Designing an antibody against a Triticum GRF-type domain

The starting design is an antibody Fv that sits across several strands and loops of a GRF-type domain-containing protein from Triticum. Every structure and binding outcome here comes from computation, not measurement.

Target: MSSGSHGSSASSRFRSGGTSPIPYRVHPMDYEPSVNCYCGRKAPLLTSWTDANPGRRYLCCSRATQGCGFWRWFDPRASPYLRQLLLDLRSKIVRMEGKNALLHMSLEQALCKARR

Starting design: VH: EVQLVESGGGLVQPGGSLRLSCAASGFTISSAWMTWVRQAPGKGLEWVSYISGGIGNTYYADSVKGRFTISRDNSKNTLYLQMNSLRAEDTAVYYCARASTVEPLRTMVVWGQGTLVTVSS VL: DIQMTQSPSSLSASVGDRVTITCQASQDIDEALNWYQQKPGKAPKLLIYDAEDLHTGVPSRFSGSGSGTDFTFTISSLQPEDIATYYCQQIYGEAPTFGQGTKVEIK

A model of the two together, with the target as the first chain:
């Protein structure tokens, strides 16, 4: 598979400090019972990946920063142990994705050189 | 560098009007919630108004609803507060603030220096 | 609107003292509470968000706790530069409201 990966921006999520490194297994709208935001729309159930709340799910307005400002934590705070474990795993993923990016660039450079 | 600079404060008579400006630099003003918070002399903080990022939904404190209008001009990267039918109790320093872009989205992270509005006959 | 009641309205303490400020909400607001510091003549500054999370760059002597209706802000060892008024703010409701403020002075 040599194409199609440019549409996934997994690495850019870590630079914003709250972007999820893990795709959703359950669509954010596929939960019950429904909770509506102030706009009256069903609020998506999303996962935080900030330093303070890694892996903690929350409900917000479906328009996020452009919406009505509705925000509710769905999960209780993680124990200090689980919080740190999730942060360590997030850091490992970021490091591994960085290594993969460097290897990809090295391979492209080597292939370009061999073509001459 | 993210900065907010308020202007347009001054002395105005009751029933008058005034427009405050908040010039933003270091970010695009439509990318975050923007807010006005006021503080009467010697008193505490009072939320006045929000405008959401993107489409710009607006919200007002009951004390100013119908008299004040929050808006922004994206081409000038500037937030405004139009204040009409001013009353003595509107006398305050008015601050603009930019909310967090991560979580929680309405936490006020960057503040301007404030501009004084005095409503006096 | 959700009312926030802050106590005390003012206090004096010595350098090194532990300072405690409380904030009570008129309804359950989960953890949706911020704490701001305002030094004389200056704009407010965010210290703590979401009841207990320190904003970037805030010294570790500041802490917060609580959930539901009762919240506590603590300065573990008061420093001269901590002379300020401290405000809680809820962001649970559509209208975010502040407490009345607590003025902290050095004896």
């Amino acid at each position: 598979m040599s194409s199609g990966s440019h549409g996934s921006s997994a690495s850019s999520r870590f630079r914003s400090g709250g972007t999820s490194p893990i795709p959703y297994r359950v669509h954010p709208m596929d939960y019950e019972p429904s909770v509506n935001c102030y706009c009256g729309r069903k609020a998506p159930l999303l996962t935080s990946w900030t330093d303070a709340n890694p892996g903690r799910r929350y409900l917000c307005c479906s328009r996020a920063t452009q919406g009505c400002g509705f925000w509710r934590w769905f999960d209780p705070r993680a124990s200090p142990y689980l919080r740190q474990l999730l942060l360590d795993l997030r850091s490992k993923i970021v490091r591994m994705e960085g290594k993969n990016a460097l290897l990809h660039m090295s391979l492209e450079q080597a292939l370009c050189k061999a073509r001459r | 560098e993210v900065q907010l600079v308020e202007s347009g404060g001054g002395l105005v008579q009751p029933g008058g009007s005034l427009r405050l400006s908040c010039a933003a630099s270091g970010f695009t003003i439509s990318s975050a919630w923007m807010t006005w918070v006021r503080q009467a002399p010697g008193k505490g903080l009072e939320w006045v108004s929000y405008i959401s990022g993107g489409i710009g939904n607006t919200y007002y404190a009951d004390s100013v609803k119908g008299r004040f209008t929050i808006s922004r001009d994206n081409s000038k990267n500037t937030l405004y507060l139009q204040m009409n039918s001013l009353r003595a109790e509107d006398t305050a320093v008015y601050y603009c603030a930019r909310a967090s872009t991560v979580e929680p989205l309405r936490t006020m992270v960057v503040w301007g220096q404030g501009t004084l509005v005095t409503v006096s006959s | 609107d959700i009312q926030m009641t802050q106590s005390p309205s003012s206090l004096s303490a010595s350098v090194g003292d532990r300072v405690t400020i409380t904030c009570q909400a008129s309804q359950d607001i989960d953890e949706a509470l911020n704490w701001y510091q305002q030094k004389p003549g200056k704009a407010p500054k965010l210290l703590i968000y979401d009841a207990e999370d320190l904003h970037t760059g805030v010294p570790s002597r500041f802490s917060g706790s609580g959930s539901g209706t009762d919240f506590t802000f603590t300065i573990s060892s008061l420093q001269p530069e901590d002379i300020a008024t401290y405000y809680c703010q809820q962001i649970y409701g559509e209208a975010p409201t502040f407490g009345q403020g607590t003025k902290v002075e050095i004896k």

H: and L: mark the antibody's heavy and light chains, each numbered sequentially; residues without a prefix are the target's.

H:Trp33 lies against the target loop from Thr65 to Gly69, with CDR-H2 alongside. In CDR-H3, H:Glu103 hydrogen-bonds to Ser48 and Thr50 and packs against Trp71 and Trp73. Acidic residues of CDR-L1 and CDR-L2 surround Arg77, while CDR-L3 meets Tyr38 and Arg72.

Do H:Gly53Arg and H:Glu103Asp weaken predicted binding? Yes, they do. The variant has no reliable pose. H:Gly53 in CDR-H2 bonds backbone to backbone with Thr65, an approach that arginine could crowd. Aspartate keeps the charge of H:Glu103 but may be too short to reach Ser48 and Thr50. Either edit could be responsible.

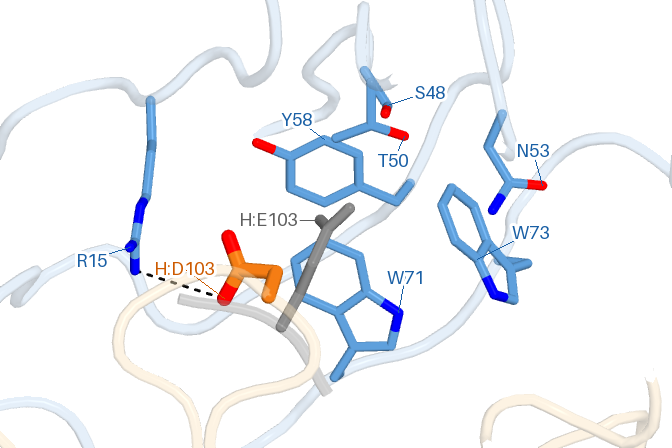
H:Glu103Asp near Ser48, Thr50, Trp71 and Trp73, with the old side chain gray, the new one orange and target residues blue. Here and below, any dashes link polar atoms that lie close in one sampled model; some don't hold up in repeat predictions, and the text doesn't count them.

Would H:Ser31Gly with L:Asp30Met tighten or loosen the modelled grip? Loosen it. H:Ser31 in CDR-H1 only grazes Thr65, and L:Asp30 in CDR-L1 has no lasting contact, yet the variant finds no dependable placement. The contacts do not explain this.

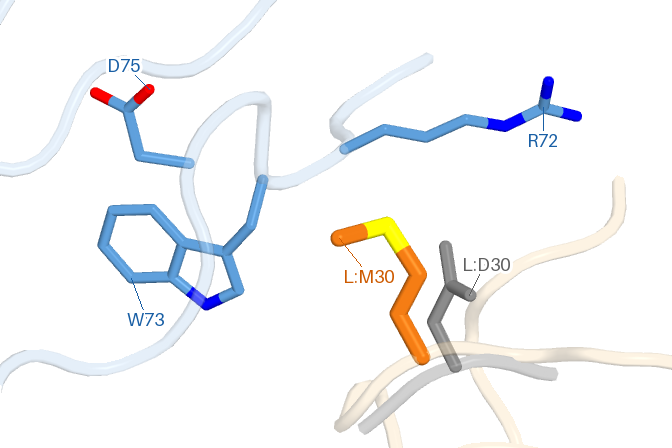
L:Asp30Met with Arg72, Trp73 and Asp75.

Is predicted binding impaired by H:Ser52Thr and H:Tyr59Phe? Yes, it is impaired. In CDR-H2, H:Ser52 brushes Thr65, Gln66 and Gly67, and H:Tyr59 rests on Cys68. The edits only add a methyl group and remove a hydroxyl, but the pose becomes uncertain. Threonine's branch may fit poorly so near the target loop.

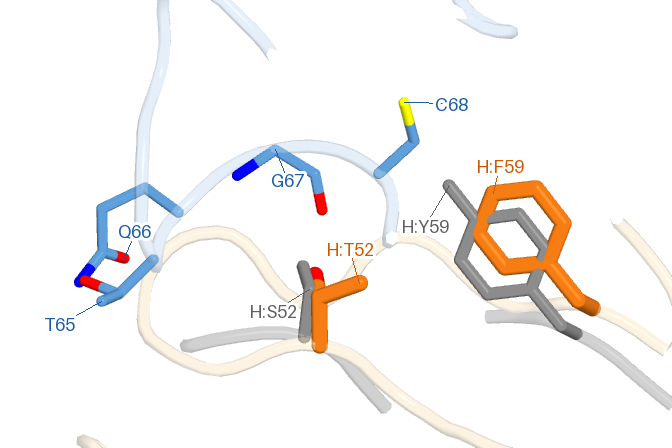
H:Ser52Thr and H:Tyr59Phe beside Thr65, Gln66, Gly67 and Cys68.

Is H:Ser52Asn with H:Gly54Tyr an upgrade over the best design so far? No, it is predicted to be a sideways move. Both CDR-H2 positions go from glancing to firm contact: asparagine packs on Gln66 and bonds to the Gly67 backbone, while tyrosine covers Thr65 and Gln66. However, H:Gly53 loses its bond to Thr65, and L:Asp53 lets go of Ala52 and Asn53. Gains and losses seem to cancel, and the starting design stays.

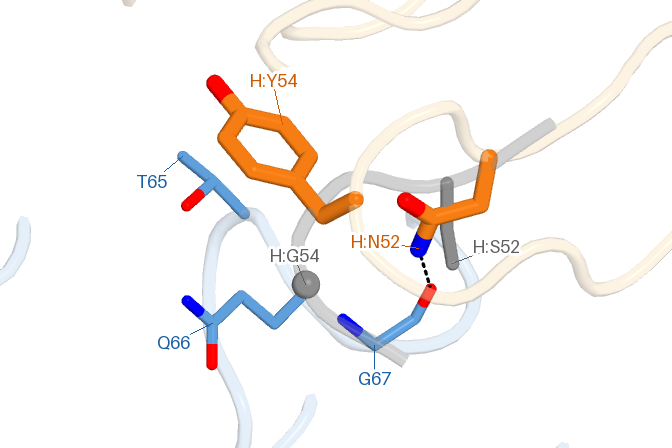
H:Ser52Asn and H:Gly54Tyr with Thr65, Gln66 and Gly67.

Does H:Asn57Glu with H:Arg106Phe give a stronger binder, a weaker binder or no change? A weaker binder is predicted, with no trustworthy pose. H:Asn57 in CDR-H2 only skims Arg63, Gln66 and Gly67. H:Arg106 in CDR-H3 hydrogen-bonds to the Gly69 backbone, which a phenylalanine side chain cannot do. That is a plausible cause, though the added negative charge may also matter.

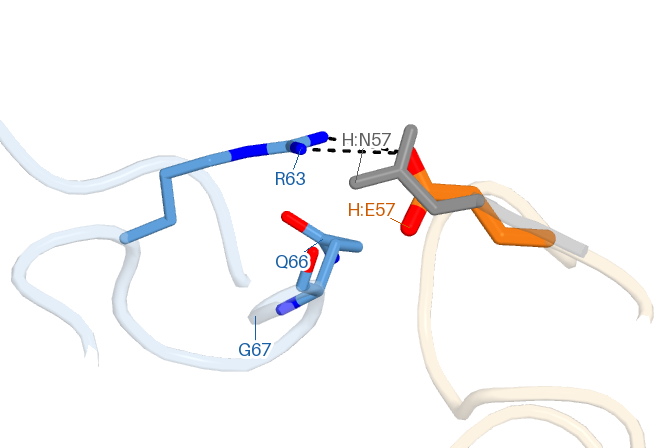
H:Asn57Glu near Arg63, Gln66 and Gly67.

Do H:Ser52Arg and H:Gly54Gln weaken computed binding? Yes, they do. Long side chains replace small ones that lightly touch the loop around Gln66, and no clear pose emerges. Since position 54 has already accepted tyrosine, the long, charged arginine at 52 is the likelier problem.

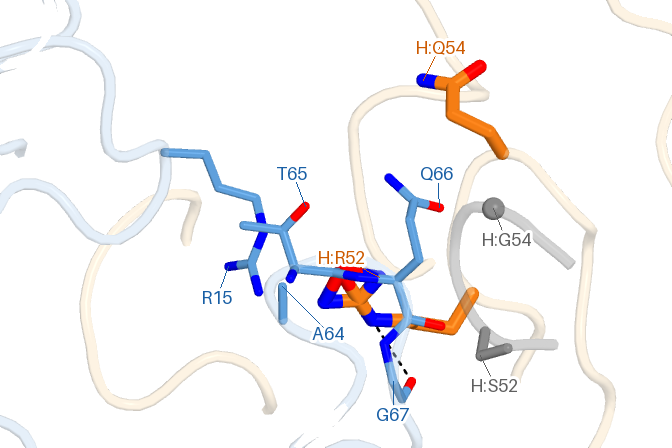
H:Ser52Arg and H:Gly54Gln with Ala64, Thr65, Gln66 and Gly67.

Would H:Ile55Gly with L:Glu94Arg tighten or loosen the predicted grip? Tighten it, by a large margin. Glycine gives up the isoleucine's packing on Arg63, while arginine in CDR-L3 packs on Tyr38 as the glutamate did. H:Asn57 now settles onto Gly67 and Cys68, and H:Arg106 bonds to Tyr38, though some packing elsewhere is lost. Glycine may let CDR-H2 turn more easily, and a positive side chain may suit the Tyr38 ring better. Their shares cannot be separated, and both are carried forward.

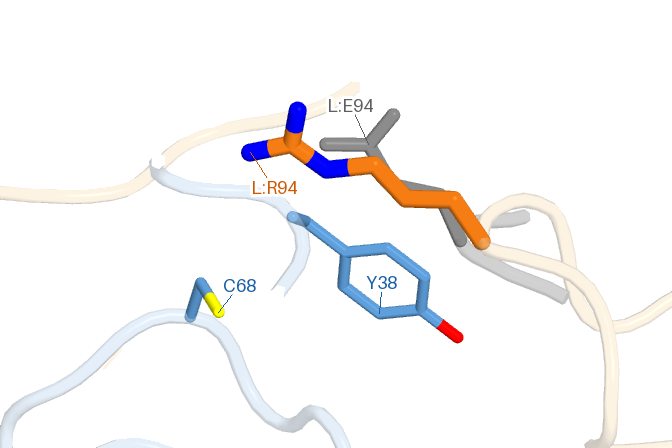
L:Glu94Arg with Tyr38 and Cys68.

Is modelled binding impaired by L:Tyr92Leu and L:Arg94Ser? Yes, severely. L:Tyr92 packs on Arg72 and bonds through its backbone to Tyr38 and Arg72, while L:Arg94 leans on Tyr38. With both shortened, the antibody has no settled placement, suggesting that CDR-L3 needs large side chains against this patch.

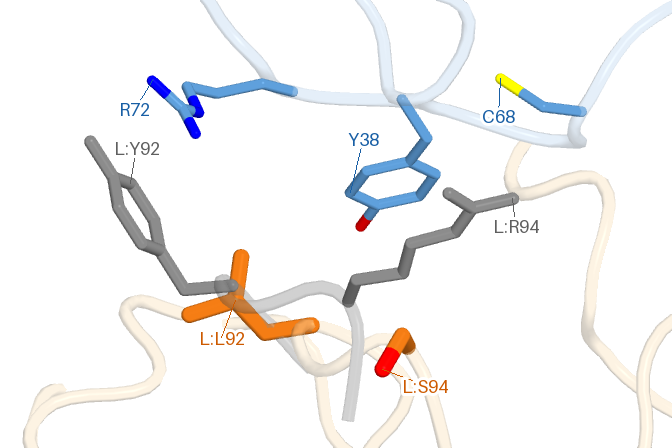
L:Tyr92Leu and L:Arg94Ser near Tyr38, Cys68 and Arg72.

Is H:Ser30Leu with L:Tyr92Ile an upgrade over the best design so far? No, it is a steep predicted downgrade. Position 30 in CDR-H1 stays clear of the target. Isoleucine still packs on Arg72 and keeps the backbone bond to Tyr38, but loses the one to Arg72. H:Asn57 also leaves Gly67 and Cys68, and new polar contacts to Gln66, Arg56 and Tyr38 do not compensate. Both replacements of L:Tyr92 suggest that its flat ring suits Arg72 better than a branched chain, though neither is tested alone.

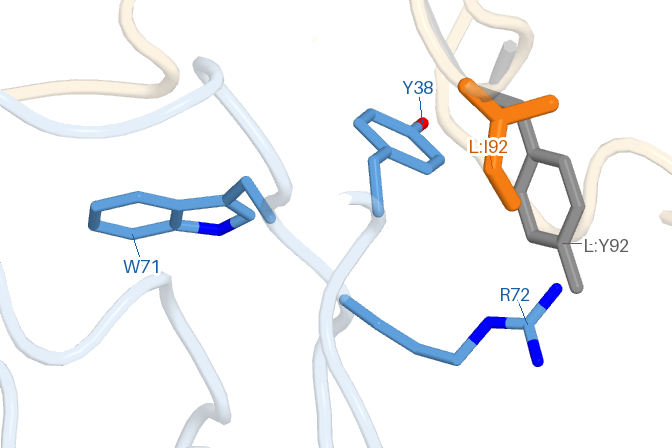
L:Tyr92Ile with Tyr38, Trp71 and Arg72, the old binder laid onto the new pose.

Does H:Ser52Tyr with L:Asp50His give a stronger binder, a weaker binder or no change? A weaker binder, by prediction. Tyrosine reaches Gly67, which serine only brushed, but H:Asn57 loses its packing on Gly67 and Cys68, perhaps displaced by the ring. In CDR-L2, histidine keeps the backbone bond to Arg77 but merely packs on Trp73, where aspartate made a hydrogen bond. It also removes a negative charge near Arg56 and Arg77.

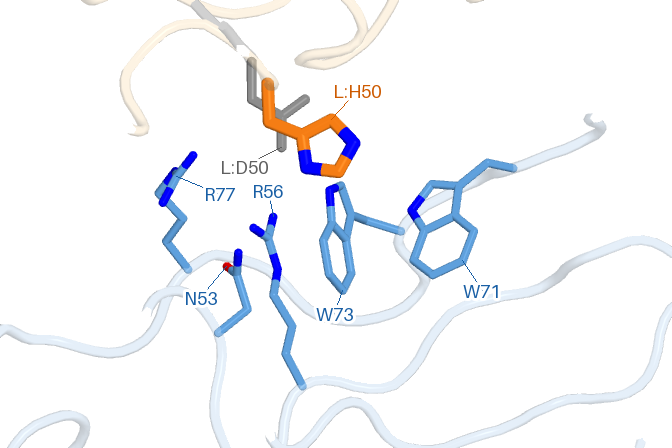
L:Asp50His among Asn53, Arg56, Trp71, Trp73 and Arg77.

Do H:Pro104Asn and H:Leu105Pro weaken predicted binding? No, they strengthen it. Both old CDR-H3 residues pack on Trp71; asparagine keeps that contact, while the new proline lies on Gly69. H:Val102 gains packing on Thr50, H:Ser52 bonds to the Thr65 backbone, and the L:Arg94 backbone bonds to Tyr38. H:Glu103 loses its bond to Ser48, and H:Arg106 its bond to Tyr38. Moving the rigid proline along by one position may reshape the loop for a closer fit. Both edits are kept.

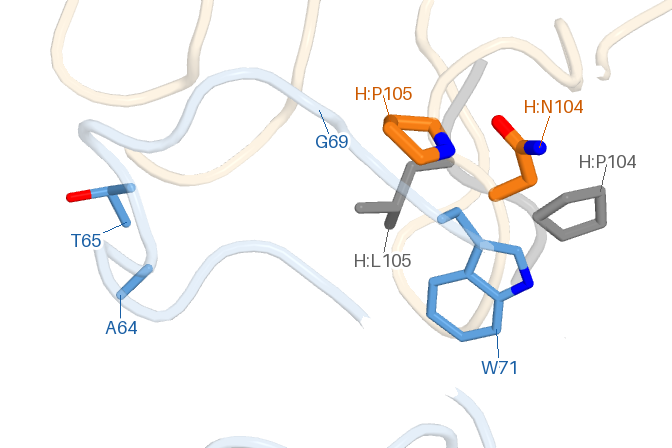
H:Pro104Asn and H:Leu105Pro with Ala64, Thr65, Gly69 and Trp71.

Would H:Asn57Leu with H:Arg106Lys tighten or loosen the modelled grip? Neither, likely. Leucine packs on Gly67 and Cys68 as asparagine did. Lysine keeps the bond to the Gly69 backbone and adds one to Tyr38, which the L:Gly93 backbone also engages. Meanwhile H:Ser52, H:Gly54 and H:Gly56 lose hydrogen bonds to Thr65 or Gln66, possibly offsetting the gain. The pair is not kept.

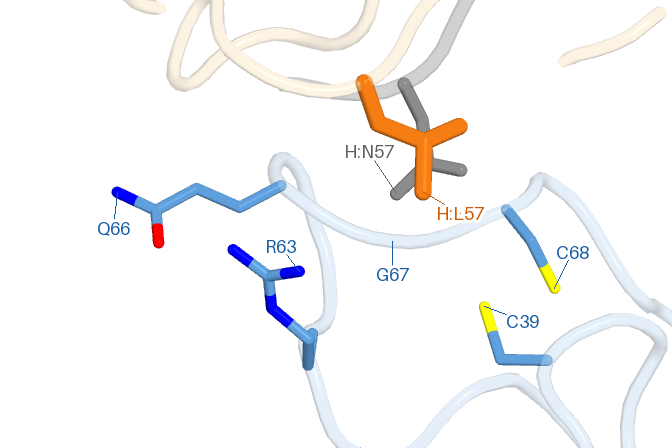
H:Asn57Leu near Arg63, Gln66, Gly67 and Cys68.

Is computed binding impaired by H:Ser52Lys and L:Glu52Lys? Yes, heavily, and no credible pose remains. H:Ser52 bonds to the Thr65 backbone and packs on Gln66, where lysine is probably too long. L:Glu52 in CDR-L2 forms a salt bridge with Arg77, so reversing its charge would be expected to turn attraction into repulsion.

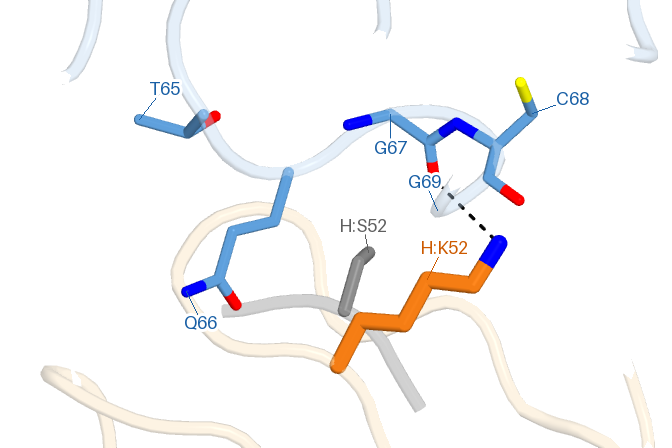
H:Ser52Lys beside the loop from Thr65 to Gly69.

Is H:Trp33Leu with H:Arg106Lys an upgrade over the best design so far? Yes, it is a predicted upgrade. Tryptophan in CDR-H1 covers Gly67, Cys68 and Gly69, whereas leucine only grazes Gly69. H:Tyr50 now bonds to the Cys68 backbone, H:Ser52 switches its bond from Thr65 to Gln66, and H:Pro105 gains packing on Trp71. Lysine again bonds to Tyr38 as well as Gly69. Its earlier pairing brought no net gain, so leucine may help by making room for CDR-H2, but neither edit is isolated. Both are carried forward.

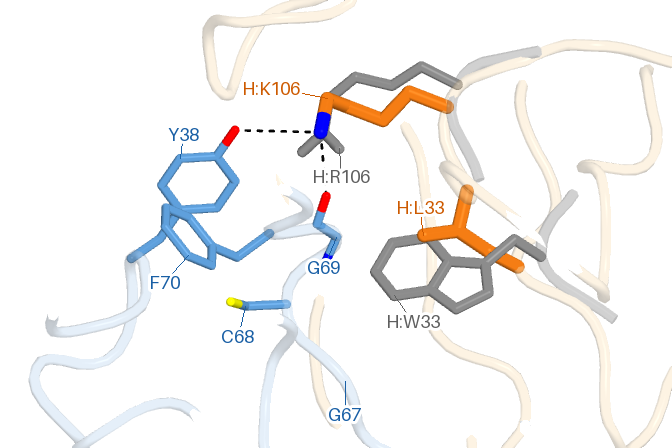
H:Trp33Leu and H:Arg106Lys with Tyr38, Gly67, Cys68 and Gly69.

Does H:Ser52Ala with L:Glu31Ile give a stronger binder, a weaker binder or no change? The prediction is a weaker binder. Alanine packs on Gly67 and Cys68 but lacks serine's hydroxyl for Gln66, and the neighboring glycines lose their backbone bonds to Thr65 and Gln66. In CDR-L1, isoleucine packs on Trp73 but gives up the salt bridges to Arg56 and Arg77. Although H:Glu103 regains Ser48, trading polar bonds for packing appears costly.

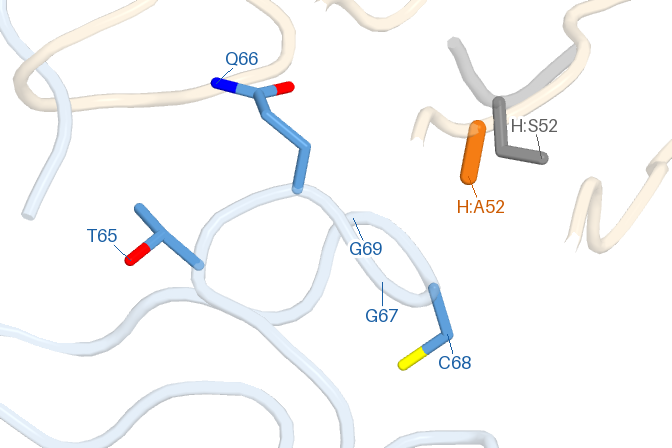
H:Ser52Ala beside Thr65, Gln66, Gly67 and Cys68.

The best design overall carries H:Trp33Leu, H:Ile55Gly, H:Pro104Asn, H:Leu105Pro, H:Arg106Lys and L:Glu94Arg. It is predicted to bind far better than the start, with a confidently modelled interface.

Final design: VH: EVQLVESGGGLVQPGGSLRLSCAASGFTISSALMTWVRQAPGKGLEWVSYISGGGGNTYYADSVKGRFTISRDNSKNTLYLQMNSLRAEDTAVYYCARASTVENPKTMVVWGQGTLVTVSS VL: DIQMTQSPSSLSASVGDRVTITCQASQDIDEALNWYQQKPGKAPKLLIYDAEDLHTGVPSRFSGSGSGTDFTFTISSLQPEDIATYYCQQIYGRAPTFGQGTKVEIK

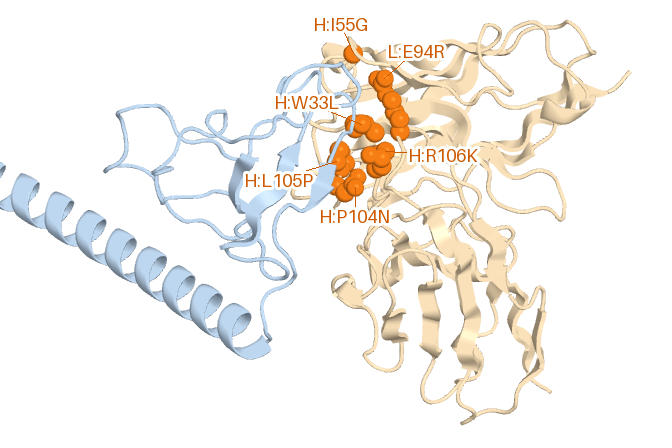
The whole final complex, with the target pale blue, the binder pale orange and side chains that differ from the start as orange spheres.

What does this target want from a binder? With the caution that every edit is tested in a pair, the predictions favor a glycine-rich CDR-H2 that lays its backbone against Thr65 and Gln66, with a small polar residue such as H:Ser52 and room for H:Tyr50 to reach Cys68. In CDR-H3, they favor H:Glu103 bonding to Thr50 and Asn53, H:Asn104 and H:Pro105 against Trp71, and a hydrogen-bond donor such as H:Lys106 for Gly69 and Tyr38. On the light chain, they favor acidic L:Glu31, L:Asp50, L:Glu52 and L:Asp53 around Arg56, Trp73 and Arg77, the aromatic L:Tyr92 on Arg72, and the long L:Arg94 on Tyr38.

The predictions argue against bulky or positive side chains at heavy position 52, aliphatic replacements for L:Tyr92, and neutralizing or reversing the acidic patch that faces Arg77.